The target is a response regulator from Chitinophagaceae, possibly a single domain of the protein.

Target sequence: MNNELKILAVGYNEAIMEVILRLLNKQEGWSGKVALSRDAAESLFRSEPFDAVLLCAGVSKEEGQELRELFKQLHPQAKVIRHYGGGSGLLENEIRAAFEHNK

Starting minibinder: SLRELRREIKELIKLIKKIKKRKGIEEGENVELKPKDKDAKELRKRAKKIAKLVKKLNVSGDVKETANLAKNAKSYEEMEFFSKNLLYYVRRQ

The two are predicted to dock like this:
Amino acid sequence: MNNELKILAVGYNEAIMEVILRLLNKQEGWSGKVALSRDAAESLFRSEPFDAVLLCAGVSKEEGQELRELFKQLHPQAKVIRHYGGGSGLLENEIRAAFEHNK
Amino acid sequence: SLRELRREIKELIKLIKKIKKRKGIEEGENVELKPKDKDAKELRKRAKKIAKLVKKLNVSGDVKETANLAKNAKSYEEMEFFSKNLLYYVRRQ
């Protein structure tokens, strides 16, 4: 069974996103990519099927809703998780919880 | 002790949130910790204390690295993120 999760992390703080990328790729069965701009996020999301999108530091509430709408149109089954200011431990739990709820 | 370390990290996180609220800094906003700002100085002092505690303890490289990231954070959002991350790793010790 293929348990590989493809995760796109969108955030505009380089230092935070470097850590998030490392943490995502450190987790067995996860594959993470980072977008440091809205244009990069849209380009990456269109080019690859992602299982989850993380909306991280620098993405405003309003922009986050716009991105959620866009990603839902492009890939209705992708999970969109809002994650501001929380540490990577909360991030791991949030991602797992999003997929544990789904049958 | 790890319990003292955990308490110091929790207090730092609470102080960061309090200062952000007072200054009107929104979640996710990337506001600089200016070196001459009194609030920023207090936060760095606490992050340095935590890093010193981490050096005294037999803890993982993730704890040591993350404590250093929190100490060297350039913004309120960075310090909050790294401090919460640090708390997570310390709890796993």
């Amino acid at each position: 069974m293929n348990n590989e999760l493809k995760i796109l992390a969108v955030g505009y703080n380089e230092a935070i996103m470097e850590v998030i990328l490392r943490l995502l790729n450190k987790q067995e069965g996860w594959s993470g990519k980072v977008a440091l701009s809205r244009d990069a996020a849209e380009s990456l999301f269109r080019s690859e099927p992602f299982d989850a999108v993380l909306l991280c530091a620098g993405v405003s509430k309003e922009e986050g809703q716009e991105l959620r709408e866009l990603f839902k149109q492009l890939h209705p089954q992708a999970k969109v998780i809002r994650h501001y200011g929380g540490g990577s431990g909360l991030l791991e739990n949030e991602i797992r919880a999003a997929f544990e709820h789904n049958k | 002790s790890l319990r003292e370390l955990r308490r110091e990290i929790k207090e730092l996180i609470k102080l960061i949130k309090k200062i952000k609220k007072r200054k009107g800094i929104e979640e996710g906003e990337n506001v600089e910790l200016k070196p001459k700002d009194k609030d920023a100085k207090e936060l760095r002092k606490r992050a340095k204390k935590i890093a010193k505690l981490v050096k005294k303890l037999n803890v993982s490289g993730d704890v040591k690295e993350t404590a250093n990231l929190a100490k060297n954070a350039k913004s309120y959002e960075e310090m909050e993120f790294f401090s919460k991350n640090l708390l997570y790793y310390v709890r796993r010790q």

Nothing here was measured experimentally; all structures and effects on binding are computational predictions.

## Step 1: N30E + F82H

Carrying N30E + F82H, the complex appeared far less stable than with the starting design, the first parent. The binder's loop residue N30 had hydrogen-bonded to target N13, while F82, in helix 4, rested against target A15 and V19. The variant could not be placed reliably. A polar histidine may suit that nonpolar patch poorly, though the new charge could also have mattered.

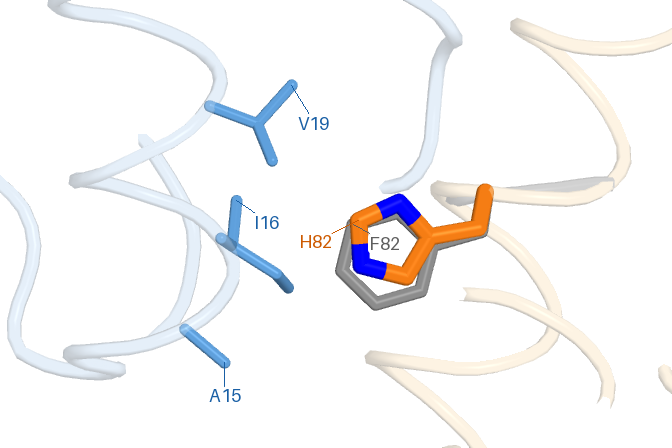
F82H near target A15, I16 and V19, with the variant laid onto the parent's pose (old side chain gray, new orange, target residues blue). These views use one predicted model apiece and draw its polar contacts as dashes; a bond that most other predictions lack is treated as absent in the text.

## Step 2: N30Q + F81D + Y88S

N30Q + F81D + Y88S was predicted to reduce affinity sharply, and no dependable binding mode emerged. In the parent's helix 4, F81 had covered target I16, V19, I20 and G87, and Y88 lay over target G89. Removing both rings and introducing a carboxylate at a hydrophobic site probably outweighed the lengthened amide at position 30.

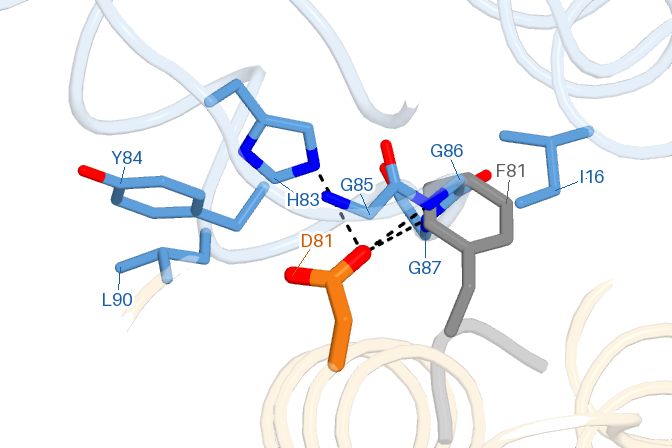
F81D with target I16, Y84 and G85 to G87.

## Step 3: F81S + K84V

The binder with F81S + K84V was predicted to underperform the parent by far, and its position was uncertain. Serine offers little of phenylalanine's nonpolar surface. Valine has no side-chain group to replace the hydrogen bond from binder K84 to the backbone of target G85. Either loss could have contributed.

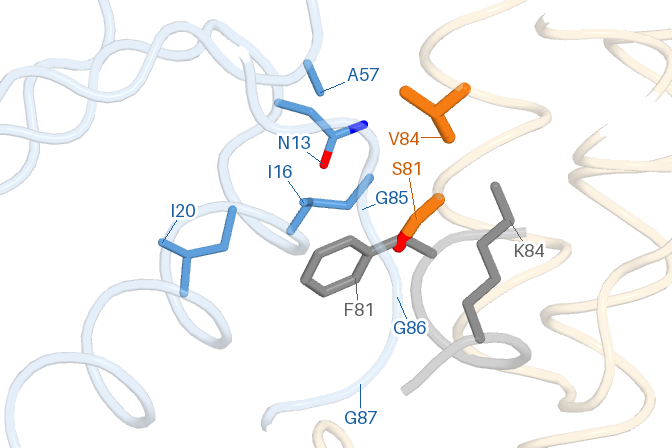
F81S + K84V with target I16, I20 and G85 to G87.

## Step 4: E77S + E80S + F81V

With E77S + E80S + F81V, the modelled complex weakened greatly and lacked a well-defined arrangement. The two helix 4 glutamates had only grazed the target, so suspicion fell on F81V. Valine is hydrophobic, but may be too short to span the surface the ring covered.

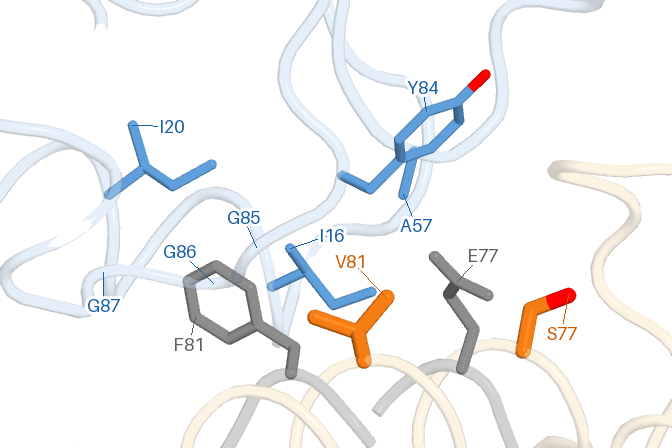
F81V + E77S with target I16, I20, A57 and Y84.

## Step 5: D62E + E65L

Carrying D62E + E65L, the complex appeared less stable than the parent's. In binder helix 3, D62 and E65 had formed salt bridges with target K26 and R22, respectively. Glutamate keeps the charge at position 62, whereas leucine cannot pair with arginine. That may explain the decline, although no trustworthy pose was available to check.

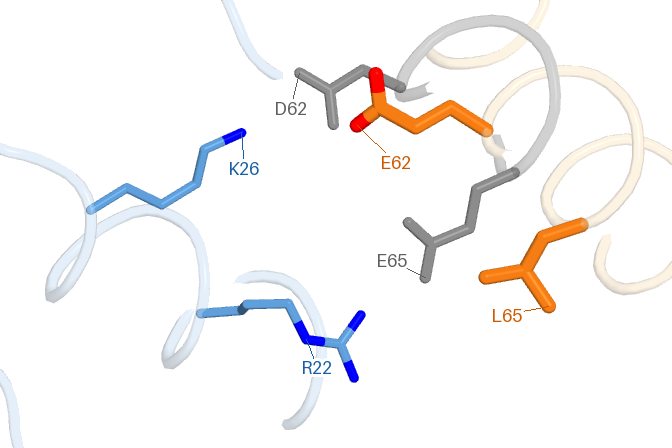
D62E + E65L with target R22 and K26.

## Step 6: G28E + Y89L

G28E + Y89L was predicted to lower affinity, leaving the binding geometry unresolved. The binder's G28 had made a backbone-to-backbone hydrogen bond with target G58, while Y89 only brushed target L23 and S88. A charged side chain might have disturbed the close approach of the two loops, but its effect was not isolated.

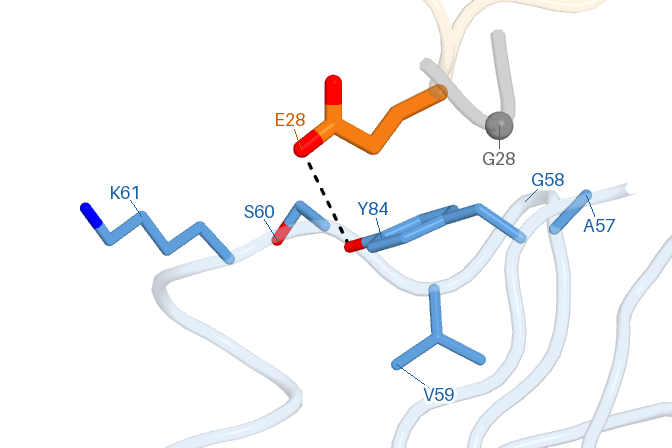
G28E with target A57, G58, V59 and Y84.

## Step 7: E65R + E77Q

The binder with E65R + E77Q fell short of the parent in the prediction, with no convincing placement. Arginine put a positive charge where E65 had paired with target R22, plausibly turning attraction into repulsion. E77Q neutralized a residue that made only marginal contact with target I16, A57 and Y84.

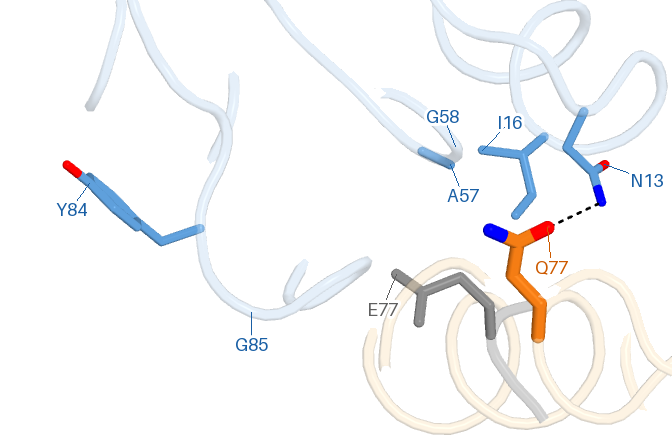
E77Q with target I16, A57 and Y84.

## Step 8: E78V + F81L + N85D

With E78V + F81L + N85D, the predicted complex weakened severely and had no reliable structure. In helix 4, E78 had hydrogen-bonded to target N13 and leaned on I16, and N85 had bonded to the backbone of target S88. The substitutions removed a polar group, replaced the F81 ring and added a charge all at once, so none could be singled out.

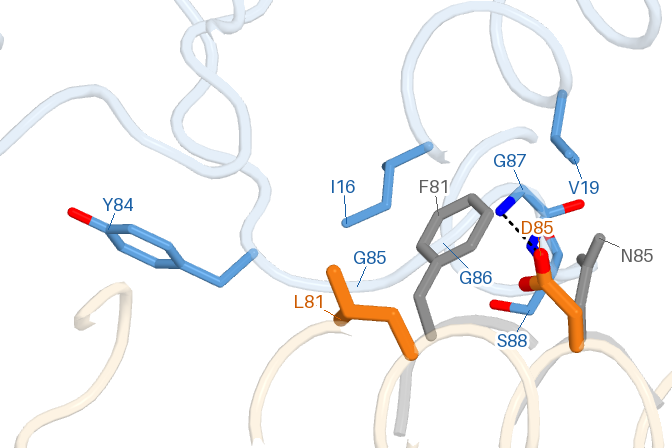
F81L + N85D with target I16, V19, G87 and S88.

## Step 9: E78Q + K84Y

Carrying E78Q + K84Y, the complex appeared much less stable, and its geometry was unclear. Glutamine could in principle still bond to target N13, but lacks glutamate's charge. Tyrosine brought a rigid ring to the target's G85 and G86, where a flexible lysine had lain, and may have been hard to accommodate.

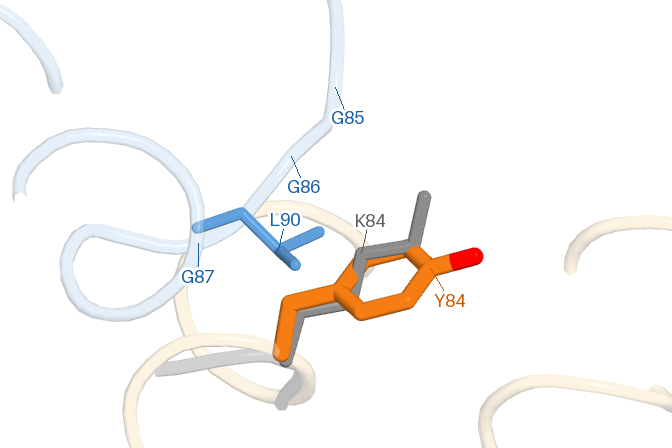
K84Y near target G85 to G87, with the variant laid onto the parent's pose.

## Step 10: G28N + E77L + N85V

G28N + E77L + N85V was predicted to enhance affinity, and the variant became the parent. L77 settled against target I16, which glutamate had only skimmed. V85 met target V19, giving up the asparagine's contacts with target G87 and S88. N28 lightly touched target A57 to V59 without glycine's backbone bond, and binder N30 lost its bond to N13. Added hydrophobic contact apparently outweighed these polar losses.

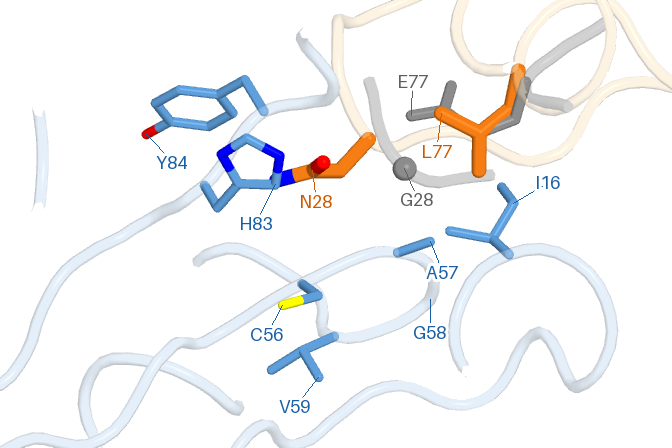
G28N + E77L with target I16, A57, G58 and V59.

## Step 11: D62E + L69D + V85N

The binder with D62E + L69D + V85N was predicted to underperform the new parent. E62 kept the salt bridge to target K26. The restored N85 bonded to the backbone of target G87 and S88, and the N30 bond to target N13 returned. However, D69 lost leucine's slight contact with target V19, position 85 left V19 too, and binder F82 came off target I16. The regained hydrogen bonds seemingly did not repay the lost nonpolar contact.

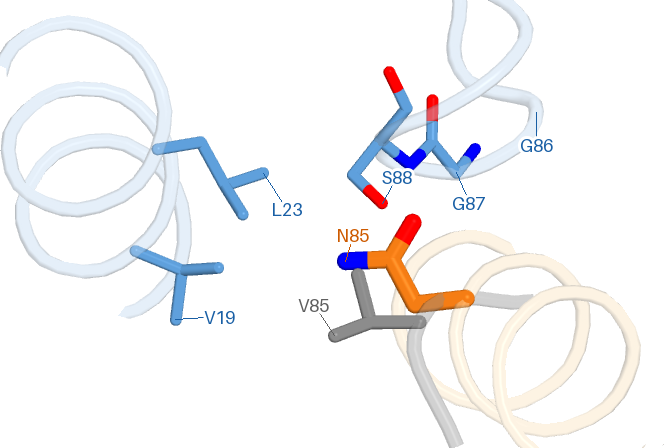
V85N with target V19, G87 and S88.

## Step 12: E80Q + V85L

With E80Q + V85L, the modelled complex strengthened, and both substitutions were carried forward. Q80 just reached target G85, whereas glutamate had made no lasting contact. L85 touched target V19 and G87 only lightly, where valine had sat firmly against V19. Binder N30 regained its bond to target N13, while binder K84 lost its bond to the G85 backbone. These contacts did not clearly explain the gain.

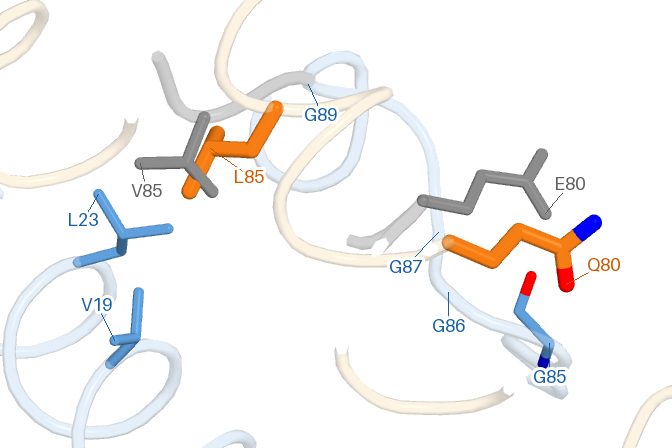
V85L + E80Q with target V19, G85 and G87.

## Step 13: E65K + E78N + F82V

Carrying E65K + E78N + F82V, the complex appeared far less stable than the parent's, and the binder could not be positioned with confidence. Lysine reversed the charge that had paired with target R22. Asparagine shortened the side chain reaching target N13, and valine replaced the ring covering target A15, I16 and V19. Any of these could have been costly.

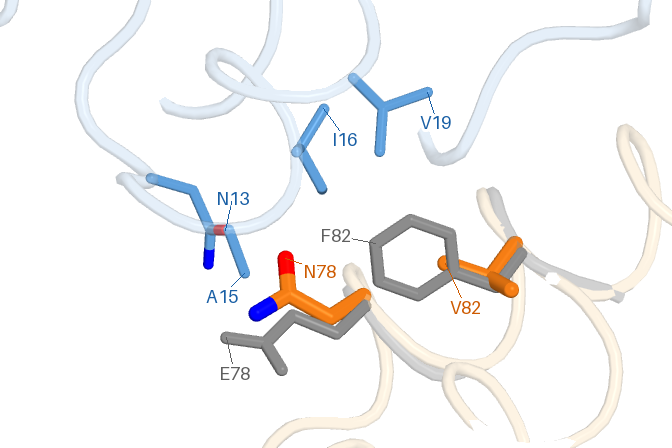
E78N + F82V near target N13, A15, I16 and V19, with the variant laid onto the parent's pose.

## Step 14: E27D + L77F

E27D + L77F was predicted to reduce affinity greatly. In the binder's loop, the shorter D27 lost the contact E27 had made with target Y84, and N30 no longer bonded to target N13. F77 met target I16 and A57, as leucine had. The loop may have needed glutamate's reach, or the bulkier ring may have displaced it.

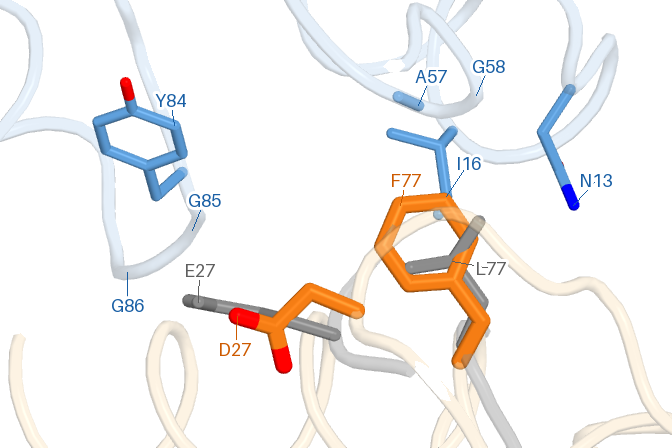
L77F + E27D with target I16, A57 and Y84.

## Step 15: E65P + E78D + Q80H

The binder with E65P + E78D + Q80H trailed far behind the parent in the prediction. Proline removed the salt bridge to target R22 and may have distorted helix 3. D78 still bonded to target N13 but no longer lay against N13 and I16, and H80 lost touch with target G85. Binder N30 and F81 also lost contact with target N13 and I20, respectively, suggesting a loosened interface.

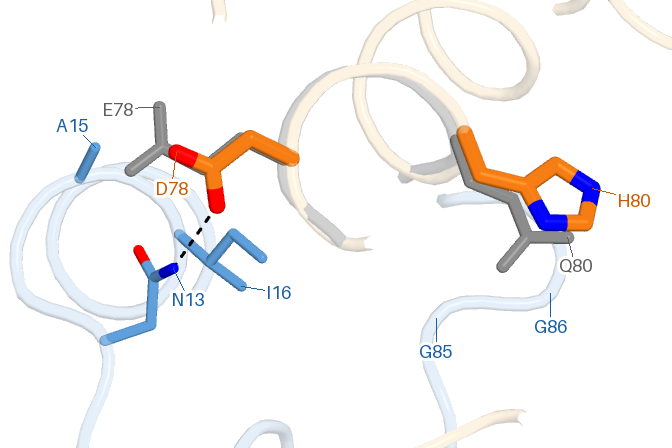
E78D + Q80H with target N13, I16 and G85.

## Step 16: N30Q + K84E

With N30Q + K84E, the predicted complex strengthened, making this variant the parent. The longer Q30 kept the hydrogen bond to target N13 and added another to the backbone of target Y12. E84 bonded to the backbone of target G86, whereas lysine had simply rested against G87. Binder N28 and Y88 also gained contact with target Y84 and S88, respectively. Both new side chains probably benefited from exposed backbone groups, and N30Q now looked an unlikely culprit in step 2.

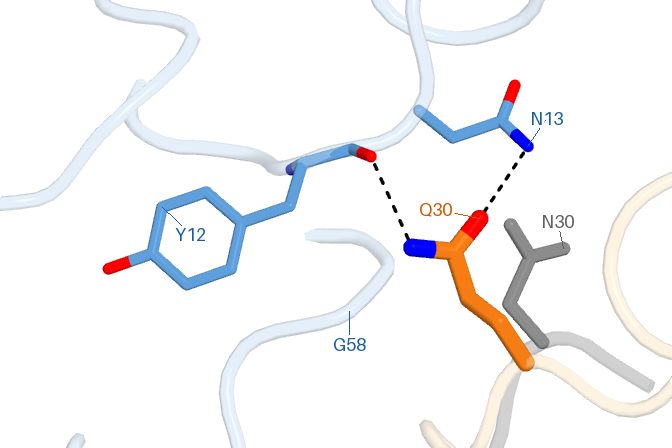
N30Q with target Y12, N13 and G58.

## Step 17: S1G + R44M + A70V

Carrying S1G + R44M + A70V, the complex appeared about as stable as the parent's, and the parent was retained. These positions, at the binder's N-terminus and in helices 2 and 3, made no persistent target contact before or after, which probably explains the lack of effect.

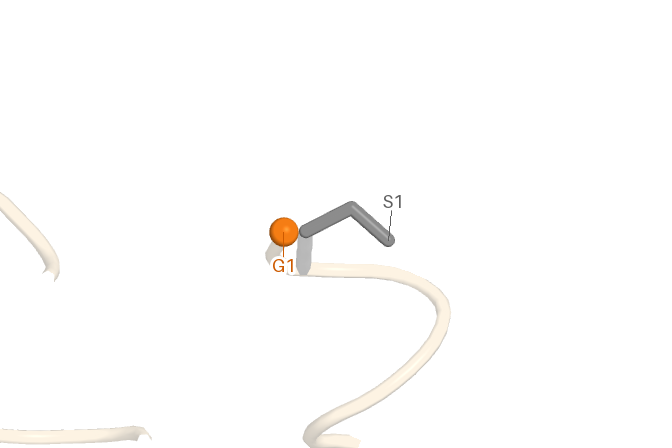
S1G, with no target residue close enough to be drawn.

## Step 18: N28D + F82R

N28D + F82R was predicted to cut affinity sharply, and no credible pose was found. In the parent, N28 bonded to the backbone of target G58 and V59 and lay against target Y84. Aspartate keeps that shape but loses the side-chain hydrogen-bond donor. Arginine brought a charge to the nonpolar patch of target A15, I16 and V19, probably a poor match.

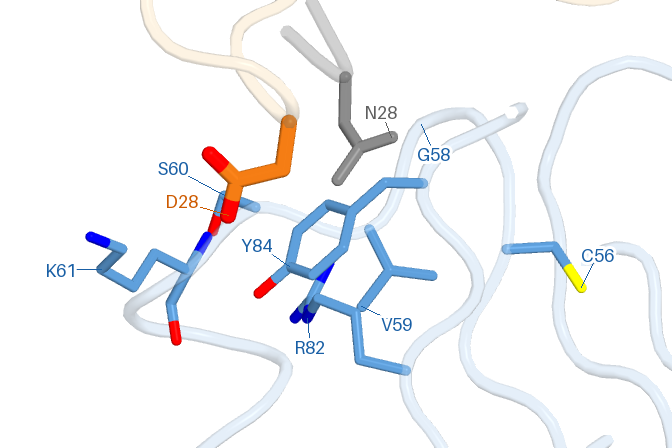
N28D with target G58, V59 and Y84.

## Step 19: R6E + K10E

The binder with R6E + K10E roughly matched the parent in the prediction and was not carried forward. Neither helix 1 position engaged the target with either charge. Binder Y88 lost its contact with target S88, apparently at little cost.

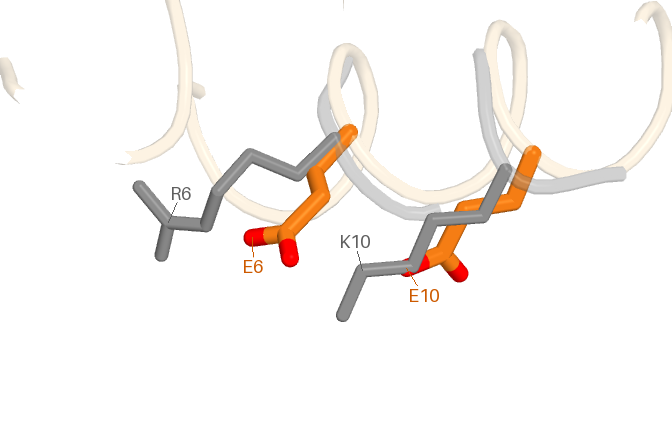
R6E + K10E, with no target residue near enough to be shown.

## What the predictions favor

The best design came from step 16 and carried G28N + N30Q + E77L + E80Q + K84E + N85L. It was predicted to bind far better than the start, with a confidently modelled interface.

Final minibinder: SLRELRREIKELIKLIKKIKKRKGIEENEQVELKPKDKDAKELRKRAKKIAKLVKKLNVSGDVKETANLAKNAKSYLEMQFFSELLLYYVRRQ

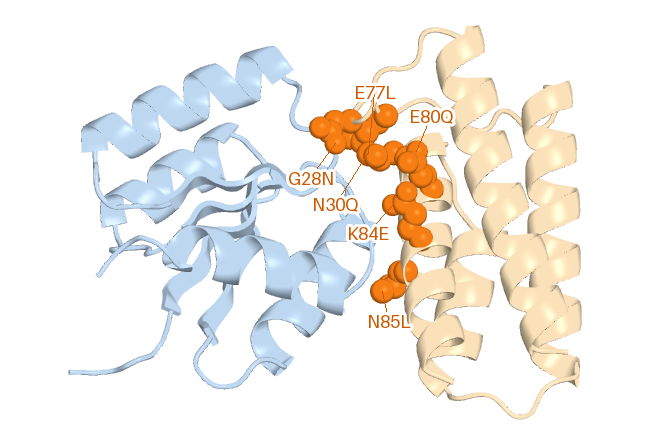
The final complex, with the target pale blue, the binder pale orange and side chains that differ from the start as orange spheres.

Since substitutions always came in groups, preferences at single positions remain inferences. The predictions favor a hydrophobic face on binder helix 4, with F81 and F82 covering target A15, I16, V19 and I20, and L77 against target I16 and A57. Along the target's glycine-rich stretch from G85 to G89, they favor leucine at binder position 85, a backbone-binding glutamate at 84, and Y88, which both lay against the target and hydrogen-bonded to it.

Around this core, they favor polar side chains with enough reach: binder E78 and Q30 for target N13, E27 for target Y84, and the neutral amide of N28 beside target G58 and V59. Binder position 65 is best kept acidic, opposite target R22.

The changes to avoid are those that recurred in variants predicted to bind worse: replacing either phenylalanine, even with a smaller hydrophobic residue, altering E78, removing the charge of E65, or placing an acid at position 28. Substitutions away from the interface made little predicted difference.